The target is a YCII-related domain-containing protein from Bacillales: MKTYVAFLSMLDEEKSAQFRGEHLAYLEQMNKDGHIFAYGRFQDGSGGMVIYQAETLDEAKGYATADPFIKKGARKLDIKEWAMTPGAVQ

The starting binder is a nanobody: DVQLVESGGGLVQPGGSLRLSCAASGFTVSEQSMGWFRQAPGKEREFIGAIIRSGTKTYYEVSEKGRFTISRDNSKNTLYLQMNSLRPEDTAVYYCAATILLGTNRRKRYWGQGTLVTVSS

Structure prediction before any mutation:
Amino acid sequence: MKTYVAFLSMLDEEKSAQFRGEHLAYLEQMNKDGHIFAYGRFQDGSGGMVIYQAETLDEAKGYATADPFIKKGARKLDIKEWAMTPGAVQ
Amino acid sequence: DVQLVESGGGLVQPGGSLRLSCAASGFTVSEQSMGWFRQAPGKEREFIGAIIRSGTKTYYEVSEKGRFTISRDNSKNTLYLQMNSLRPEDTAVYYCAATILLGTNRRKRYWGQGTLVTVSS
């Protein structure tokens, strides 16, 4: 399994507010299904980040593009494979 | 014991259709994320799509809009892949997969043995 970082940059603040509930529900379900390593918003309001675990980039893109924020055009998706080295803390 | 058994592969002409089945045991298909992958000779395993616990479906562009459809039949505990308008480049071994969360932050991916689909005139 590999780690993929999905950056969700702000495109539309009204749509982000409108679809935030659906977005969070989608992430909760994806997390319960074992596809999410971590997620959260950037404190400067520029957007957020979702870190997926998947076998391939295609799989991770499939998960990311089904996110209501991406489907509804609220955020722009950029996704990269991350050769993550775990830290010693926490 | 978790097991996944694919079936329905075979030889089909270009433009044809096939329906693949993935019979699951050891878990309930409606309670887990399940997906389809394929691997052509000499290539990396490629994601086709998934259906998550909520019923939301995800597809990757390689499977093209509308050509491949994932569904499940909870009464038969079975996942399906309907493939239409098949092309020679769809020739591959097709695998189903399930992701099961094991009570903590641990998860396990299970794979079937695969079913061969050959698209050739």

The site spans two helical stretches of the target, Tyr26 to Asp33 and Asp58 to Ala66, along with nearby residues including Met1, Gly34, His35, Gln53 and Glu55. All structures and outcomes here are computed predictions, untested by experiment.

Each trial mutates the template, meaning the best binder so far. Numbering is sequential along each chain and follows no antibody scheme.

## Trial 1

In CDR3, Arg107 rests against target Met1 and Gly34, hydrogen-bonding to Gln53 and the Gly34 backbone. Could arginine 107 to valine boost affinity?

No, predicted binding falls sharply, and no reliable pose emerges. Valine may be too short to cover this patch.

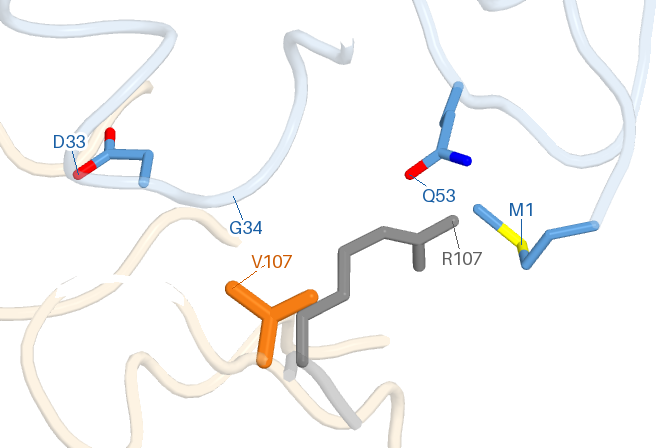
Arginine 107 (gray) to valine (orange), overlaid on the earlier pose near target Met1, Gly34 and Gln53 (blue). Here and below, any dashes link polar atoms that lie close in one sampled model; only those that persist from model to model count as bonds in the text.

## Trial 2

In CDR3, Leu101 touches target Lys32, while Asn105 has no steady partner. Do leucine 101 to threonine and asparagine 105 to tyrosine weaken or strengthen binding?

They strengthen predicted binding, and both enter the template. Thr101 only grazes target Lys32, Asp33 and Gly34, and Tyr105 makes no lasting contact, so the contacts leave the gain unexplained.

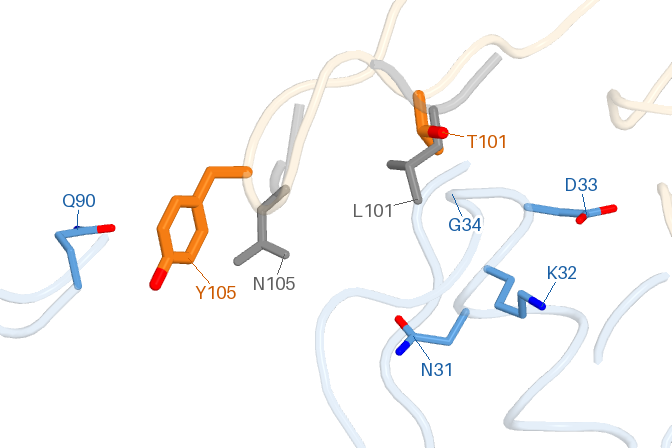
Leucine 101 to threonine and asparagine 105 to tyrosine, with target Lys32, Asp33 and Gly34.

## Trial 3

In CDR2, Arg53 forms a salt bridge with target Asp33 and hydrogen bonds with Lys32 and Asp33; Ser54 touches target Gln29. How would arginine 53 to asparagine and serine 54 to leucine affect complex formation?

It is predicted to be disfavoured. Asn53's backbone bonds to target Gln29, and Leu54 meets target Tyr26 and Gln29. Losing the hold on Asp33 may outweigh these additions.

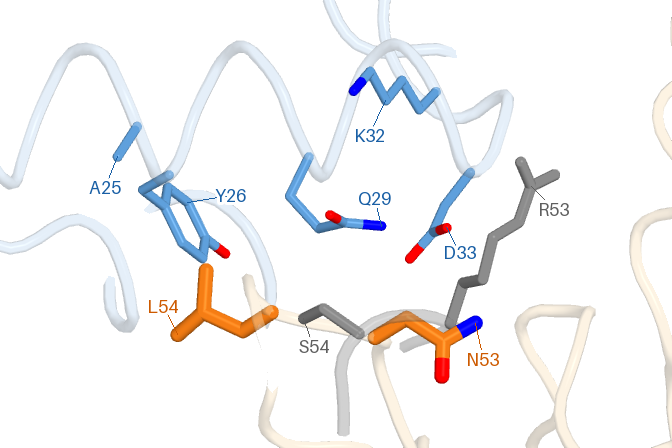
Arginine 53 to asparagine and serine 54 to leucine, with target Tyr26, Gln29 and Asp33.

## Trial 4

CDR1's Ser33 touches target Asp33 and hydrogen-bonds to His35; Ser54 lies against target Gln29. Are serine 33 to aspartate and serine 54 to glutamate likely to strengthen binding?

No, they probably weaken it greatly, leaving no dependable pose. Target Asp33 may repel the added negative charges.

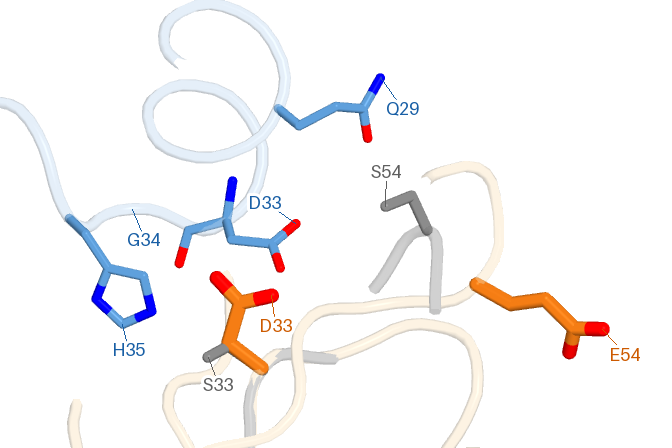
Serine 33 to aspartate and serine 54 to glutamate, overlaid on the earlier pose near target Gln29, Asp33 and His35.

## Trial 5

CDR2's Tyr59 brushes target Gly62, and Thr101 skims target Lys32 to Gly34. How do tyrosine 59 to phenylalanine and threonine 101 to tyrosine rate?

Very harmful, most likely: the binder cannot be placed with confidence. Such faint original contacts do not explain why.

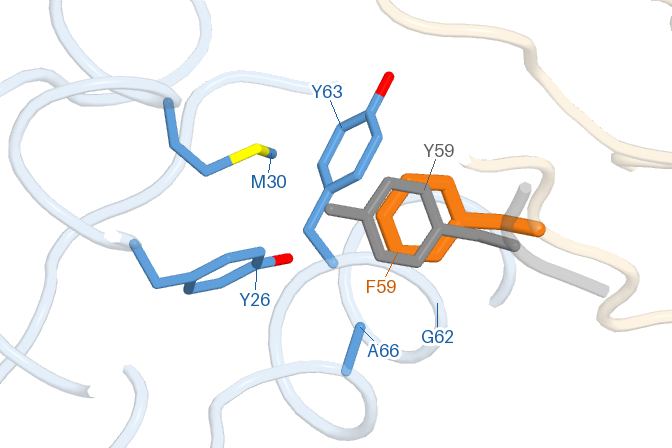
Tyrosine 59 to phenylalanine, with target Gly62 and Tyr63.

## Trial 6

CDR2's Thr58 has no steady target contact in this template. Does threonine 58 to leucine give tighter, looser or unchanged binding?

Tighter, by prediction, and the mutation is kept. Leu58 nestles against target Met30 and Tyr63, probably burying hydrophobic surface that the smaller, polar threonine covers poorly.

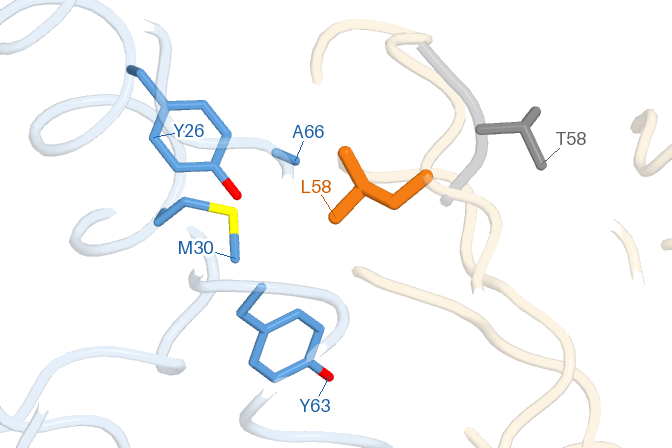
Threonine 58 to leucine, with target Met30 and Tyr63.

## Trial 7

CDR2's Ile52 touches target Gln29 and Met30, while Arg53 holds target Lys32 and Asp33. Could isoleucine 52 to leucine and arginine 53 to serine boost affinity?

Yes, predicted binding improves, and both join the template. Leu52 keeps the same partners, while Ser53 hydrogen-bonds to target Gln29 and Asp33. These bonds may offset the lost salt bridge, though neither mutation is tested alone.

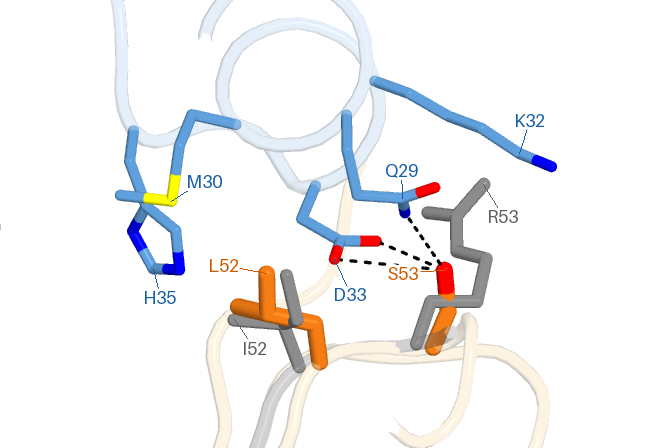
Isoleucine 52 to leucine and arginine 53 to serine, with target Gln29, Met30 and Asp33.

## Trial 8

The binder's Gln32 and Thr104 lack steady contacts; Arg107 hydrogen-bonds to target Gly34, Ile36 and Gln53. Do glutamine 32 to tyrosine, threonine 104 to glycine and arginine 107 to isoleucine weaken or strengthen binding?

Neither; predicted binding is about level, so the template stays. Only Ile107 engages, lying against target Met1, Gly34 and Gln53. Its packing may compensate for the lost hydrogen bonds.

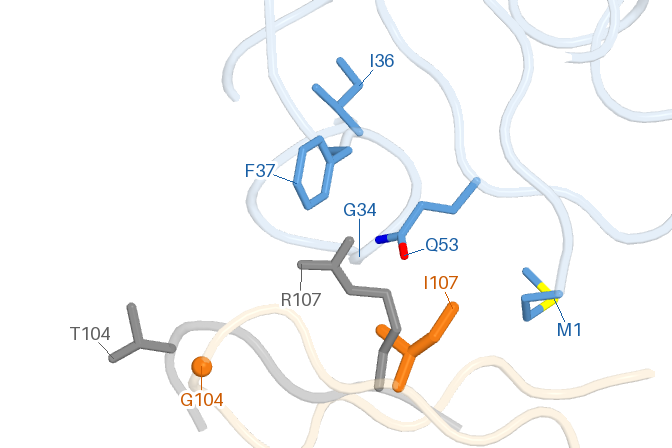
Arginine 107 to isoleucine and threonine 104 to glycine, with target Met1, Gly34 and Gln53.

## Trial 9

CDR2's Thr56 has no stable partner, and Arg107 still bonds to target Gly34, Ile36 and Gln53. What would threonine 56 to isoleucine and arginine 107 to isoleucine do to complex formation?

They are predicted to leave it essentially unaffected, and neither is kept. Ile56 finds no partner, while Ile107 again covers target Met1, Gly34 and Gln53, apparently an even trade.

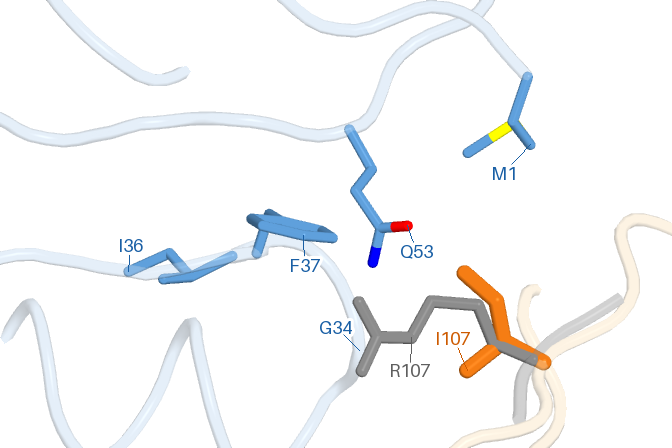
Arginine 107 to isoleucine, with target Gly34, Ile36 and Gln53.

## Trial 10

In CDR3, Thr99 touches target His35, Arg107 bonds to target Gly34, Ile36 and Gln53, and Arg109 meets target Met1, Glu55 and Glu59. Are threonine 99 to histidine, arginine 107 to asparagine and arginine 109 to lysine likely to strengthen binding?

No, they probably weaken it. His99 adds target Met1 and Gly34, Asn107 loses the Ile36 bond, and Lys109 preserves a salt bridge to Glu59. With most contacts surviving, the cause is unclear.

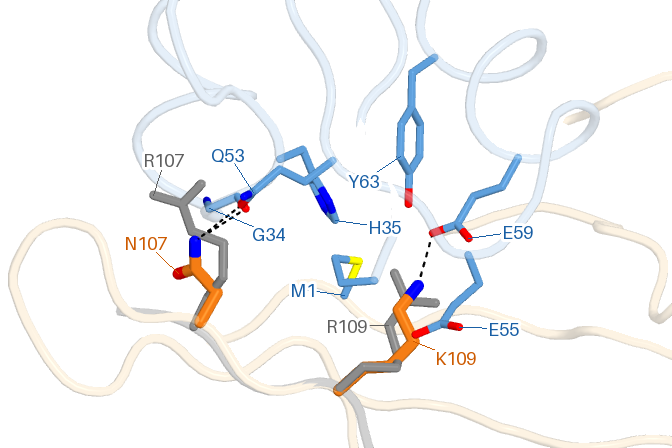
Arginine 107 to asparagine and arginine 109 to lysine, with target Gly34, Gln53 and Glu59.

## Trial 11

Leu58 sits against target Met30 and Tyr63, and Thr99 against target His35. How do leucine 58 to phenylalanine and threonine 99 to serine rate?

Strongly harmful, most likely. Phe58 additionally reaches target Tyr26 and Ala66, but Ser99 only brushes target Asp33 and His35. The ring may disturb the fit, or threonine's methyl group may be missed.

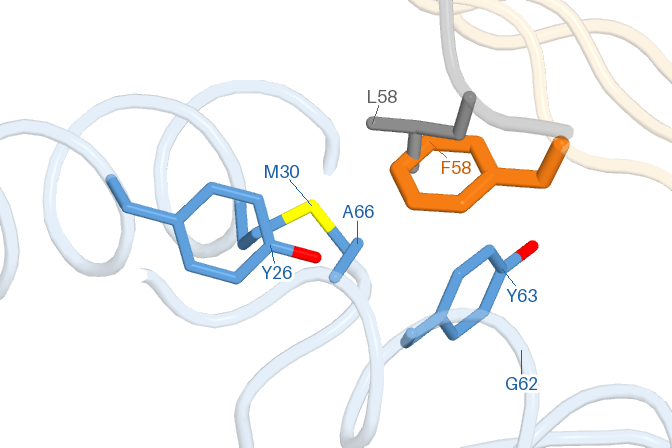
Leucine 58 to phenylalanine, with target Tyr26, Met30, Tyr63 and Ala66.

## Trial 12

The binder's Gln32 and Lys57 make no steady contact; Arg107 bonds to target Gly34, Ile36 and Gln53. Do glutamine 32 to tyrosine, lysine 57 to isoleucine and arginine 107 to isoleucine make binding tighter, looser or the same?

Tighter, as modelled, and all three enter the template. Tyr32 grazes target Asp33, Ile57 has no steady partner, and Ile107 covers target Met1, Gly34 and Gln53. Binder Glu46 also no longer sits close to the like-charged target Asp58, but trial 9 shares that relief without gaining, so the contacts offer no clear explanation.

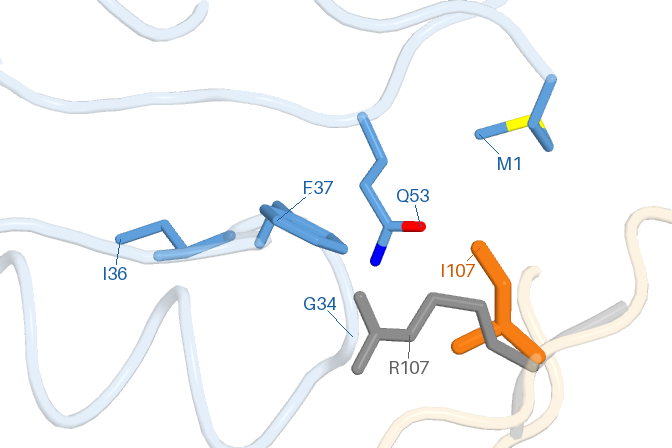
Arginine 107 to isoleucine, with target Met1, Gly34 and Gln53.

## Trial 13

Ser53 bonds to target Gln29 and Asp33, Ile107 covers the target's Gly34 patch, and Arg109 pairs with target Glu59. Could serine 53 to arginine, isoleucine 107 to arginine and arginine 109 to threonine boost affinity?

No, predicted binding drops steeply. Arg107 regains hydrogen bonds and Thr109 bonds to target Glu55, but Arg53 loses the Gln29 bond and the Glu59 salt bridge disappears. Both losses plausibly contribute.

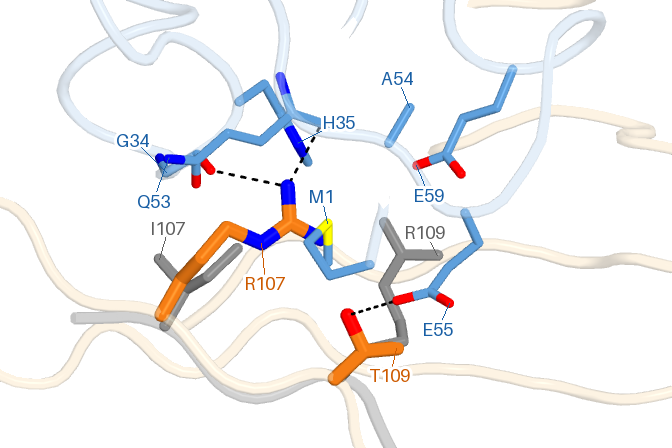
Isoleucine 107 to arginine and arginine 109 to threonine, with target Gln53, Glu55 and Glu59.

## Trial 14

Leu52 rests on target Gln29 and Met30. Does leucine 52 to tyrosine weaken or strengthen binding?

It weakens predicted binding. Tyr52 adds target His35, but Ser53 loses its bond to target Gln29 and Leu58 leaves target Met30. The larger ring seems to displace its neighbours.

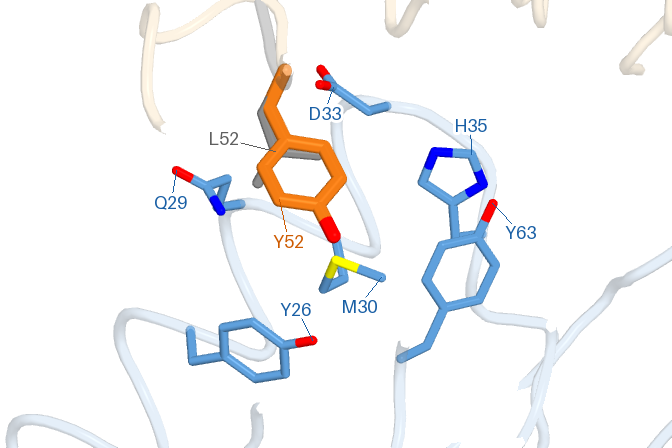
Leucine 52 to tyrosine, with target Gln29, Met30 and His35.

## Trial 15

Ser53 bonds to target Gln29 and Asp33; Ile107 touches target Met1, Gly34 and Gln53. How would serine 53 to tyrosine and isoleucine 107 to glutamine affect complex formation?

It is predicted to be disfavoured. Tyr53 leans on target Lys32 and Asp33 without serine's side-chain bonds, and Gln107 offers just a hydrogen bond to target Gln53. Lost bonding or lost packing could be responsible.

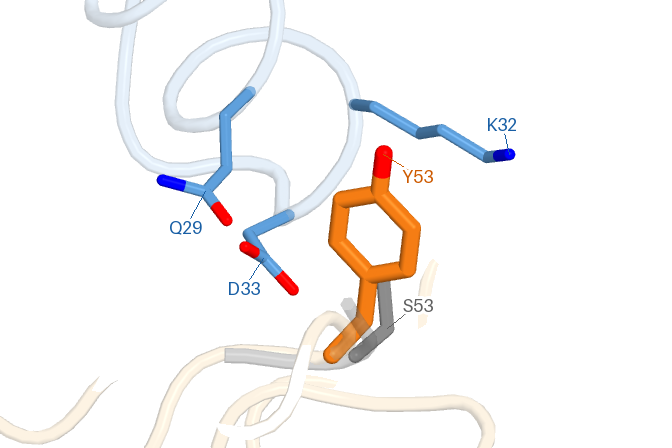
Serine 53 to tyrosine, with target Gln29, Lys32 and Asp33.

## Trial 16

Leu52 contacts target Gln29 and Met30, beside Ser53's bonds to target Gln29 and Asp33. Are leucine 52 to methionine and serine 53 to arginine likely to strengthen binding?

No, they probably weaken it. Met52 lies against target Met30, Asp33 and His35, and Arg53 restores the Asp33 salt bridge. Both positions release Gln29, which may cost more than the bridge returns.

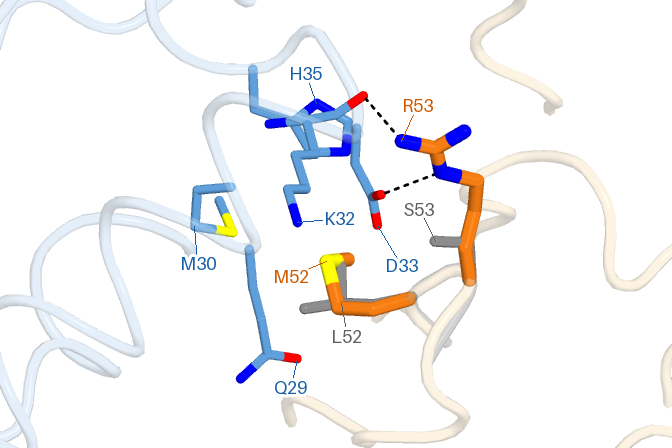
Leucine 52 to methionine and serine 53 to arginine, with target Gln29, Met30 and Asp33.

## Trial 17

Leu52 and Leu58 share target Met30 and touch Gln29 and Tyr63, respectively. How do leucine 52 to arginine and leucine 58 to tryptophan rate?

Severely harmful, most likely, with no trustworthy pose. Added charge and bulk probably suit this hydrophobic patch poorly.

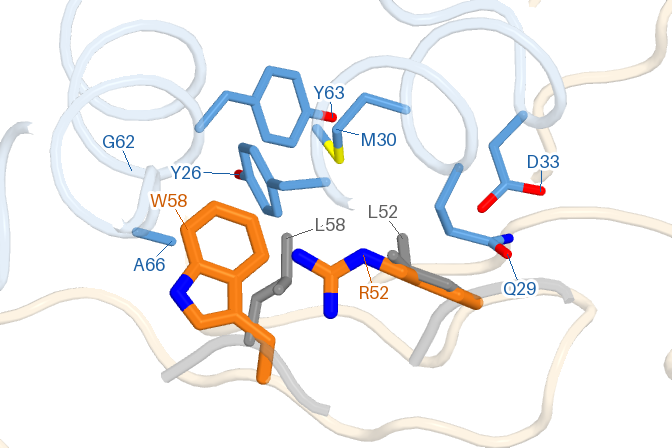
Leucine 52 to arginine and leucine 58 to tryptophan, with target Met30 and Tyr63.

## Trial 18

Leu52 meets target Gln29 and Met30; Ile107 meets target Met1, Gly34 and Gln53. Do leucine 52 to arginine and isoleucine 107 to arginine give tighter, looser or unchanged binding?

Much looser, by prediction. Arg52 touches target Tyr26 and Gln29 but abandons Met30, while Arg107 bonds to target Gly34 and Gln53. Losing nonpolar contact with Met30 is a plausible cause.

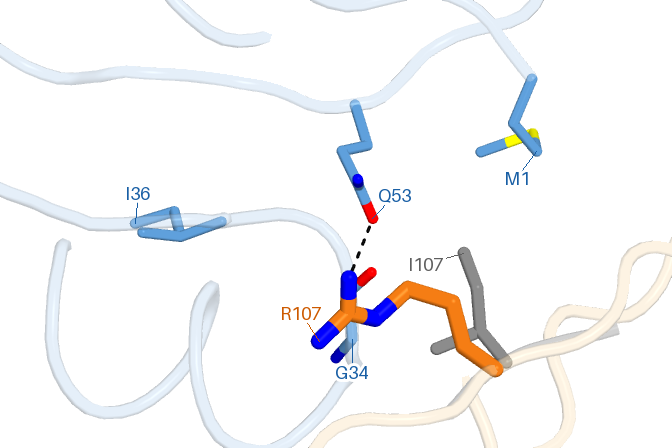
Isoleucine 107 to arginine, with target Gly34, Ile36 and Gln53.

## Trial 19

Ile107 still lies against target Met1, Gly34 and Gln53. Could isoleucine 107 to arginine alone boost affinity?

No, predicted binding stays about level, and the template stands. Arg107 exchanges the Met1 contact for hydrogen bonds to target Gly34 and Gln53. This even trade points to Arg52 as the problem in trial 18.

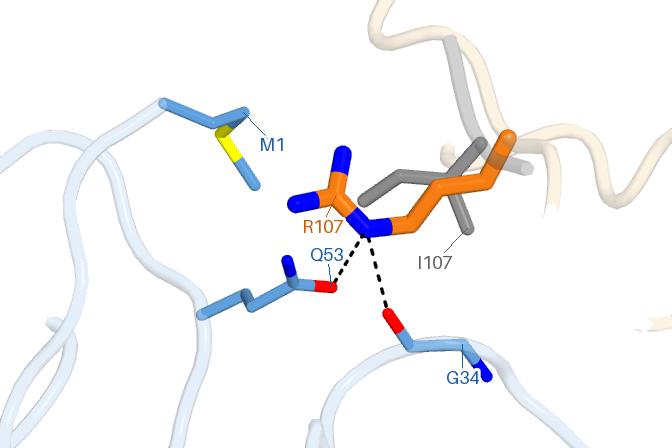
Isoleucine 107 to arginine, with target Met1, Gly34 and Gln53.

## What the target wants

The best design, from trial 12, also carries the mutations of trials 2, 6 and 7, and is predicted to bind far better than the start: DVQLVESGGGLVQPGGSLRLSCAASGFTVSEYSMGWFRQAPGKEREFIGAILSSGTILYYEVSEKGRFTISRDNSKNTLYLQMNSLRPEDTAVYYCAATITLGTYRIKRYWGQGTLVTVSS

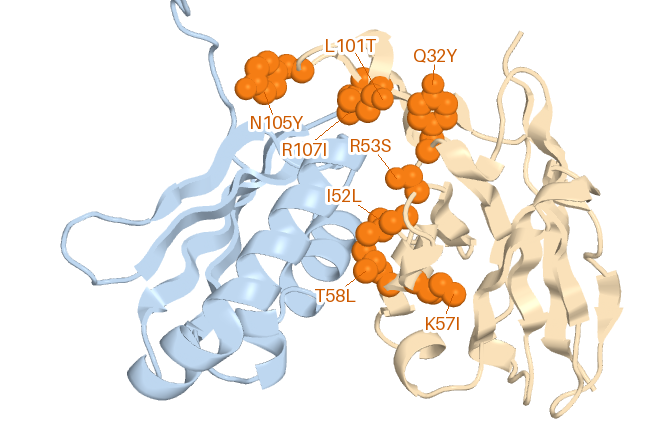
The final complex, with the target pale blue, the binder pale orange and mutated side chains as orange spheres.

The predictions favour medium-sized aliphatic side chains around target Met30: Leu52, which also meets target Gln29, and Leu58, which reaches target Tyr63. Beside them, they favour a small hydrogen-bonding Ser53 linking target Gln29 and Asp33. At binder position 107, isoleucine and arginine serve about equally.

The best model retains Ser33 and Thr99 against target His35, and the positive Arg109 against target Glu59. The binder's framework aromatics Phe37, Phe47, Tyr60 and Trp111, never varied here, cover the target between Glu55 and Tyr63.

The predictions disfavour tyrosine or arginine at binder position 52 and valine at 107. On evidence from combined mutations only, they also disfavour aromatics at 58, acids at 33 and 54, replacing Ser53 with something bulky, and removing the charge at 109. Around target Met30, they favour a close fit over extra bulk.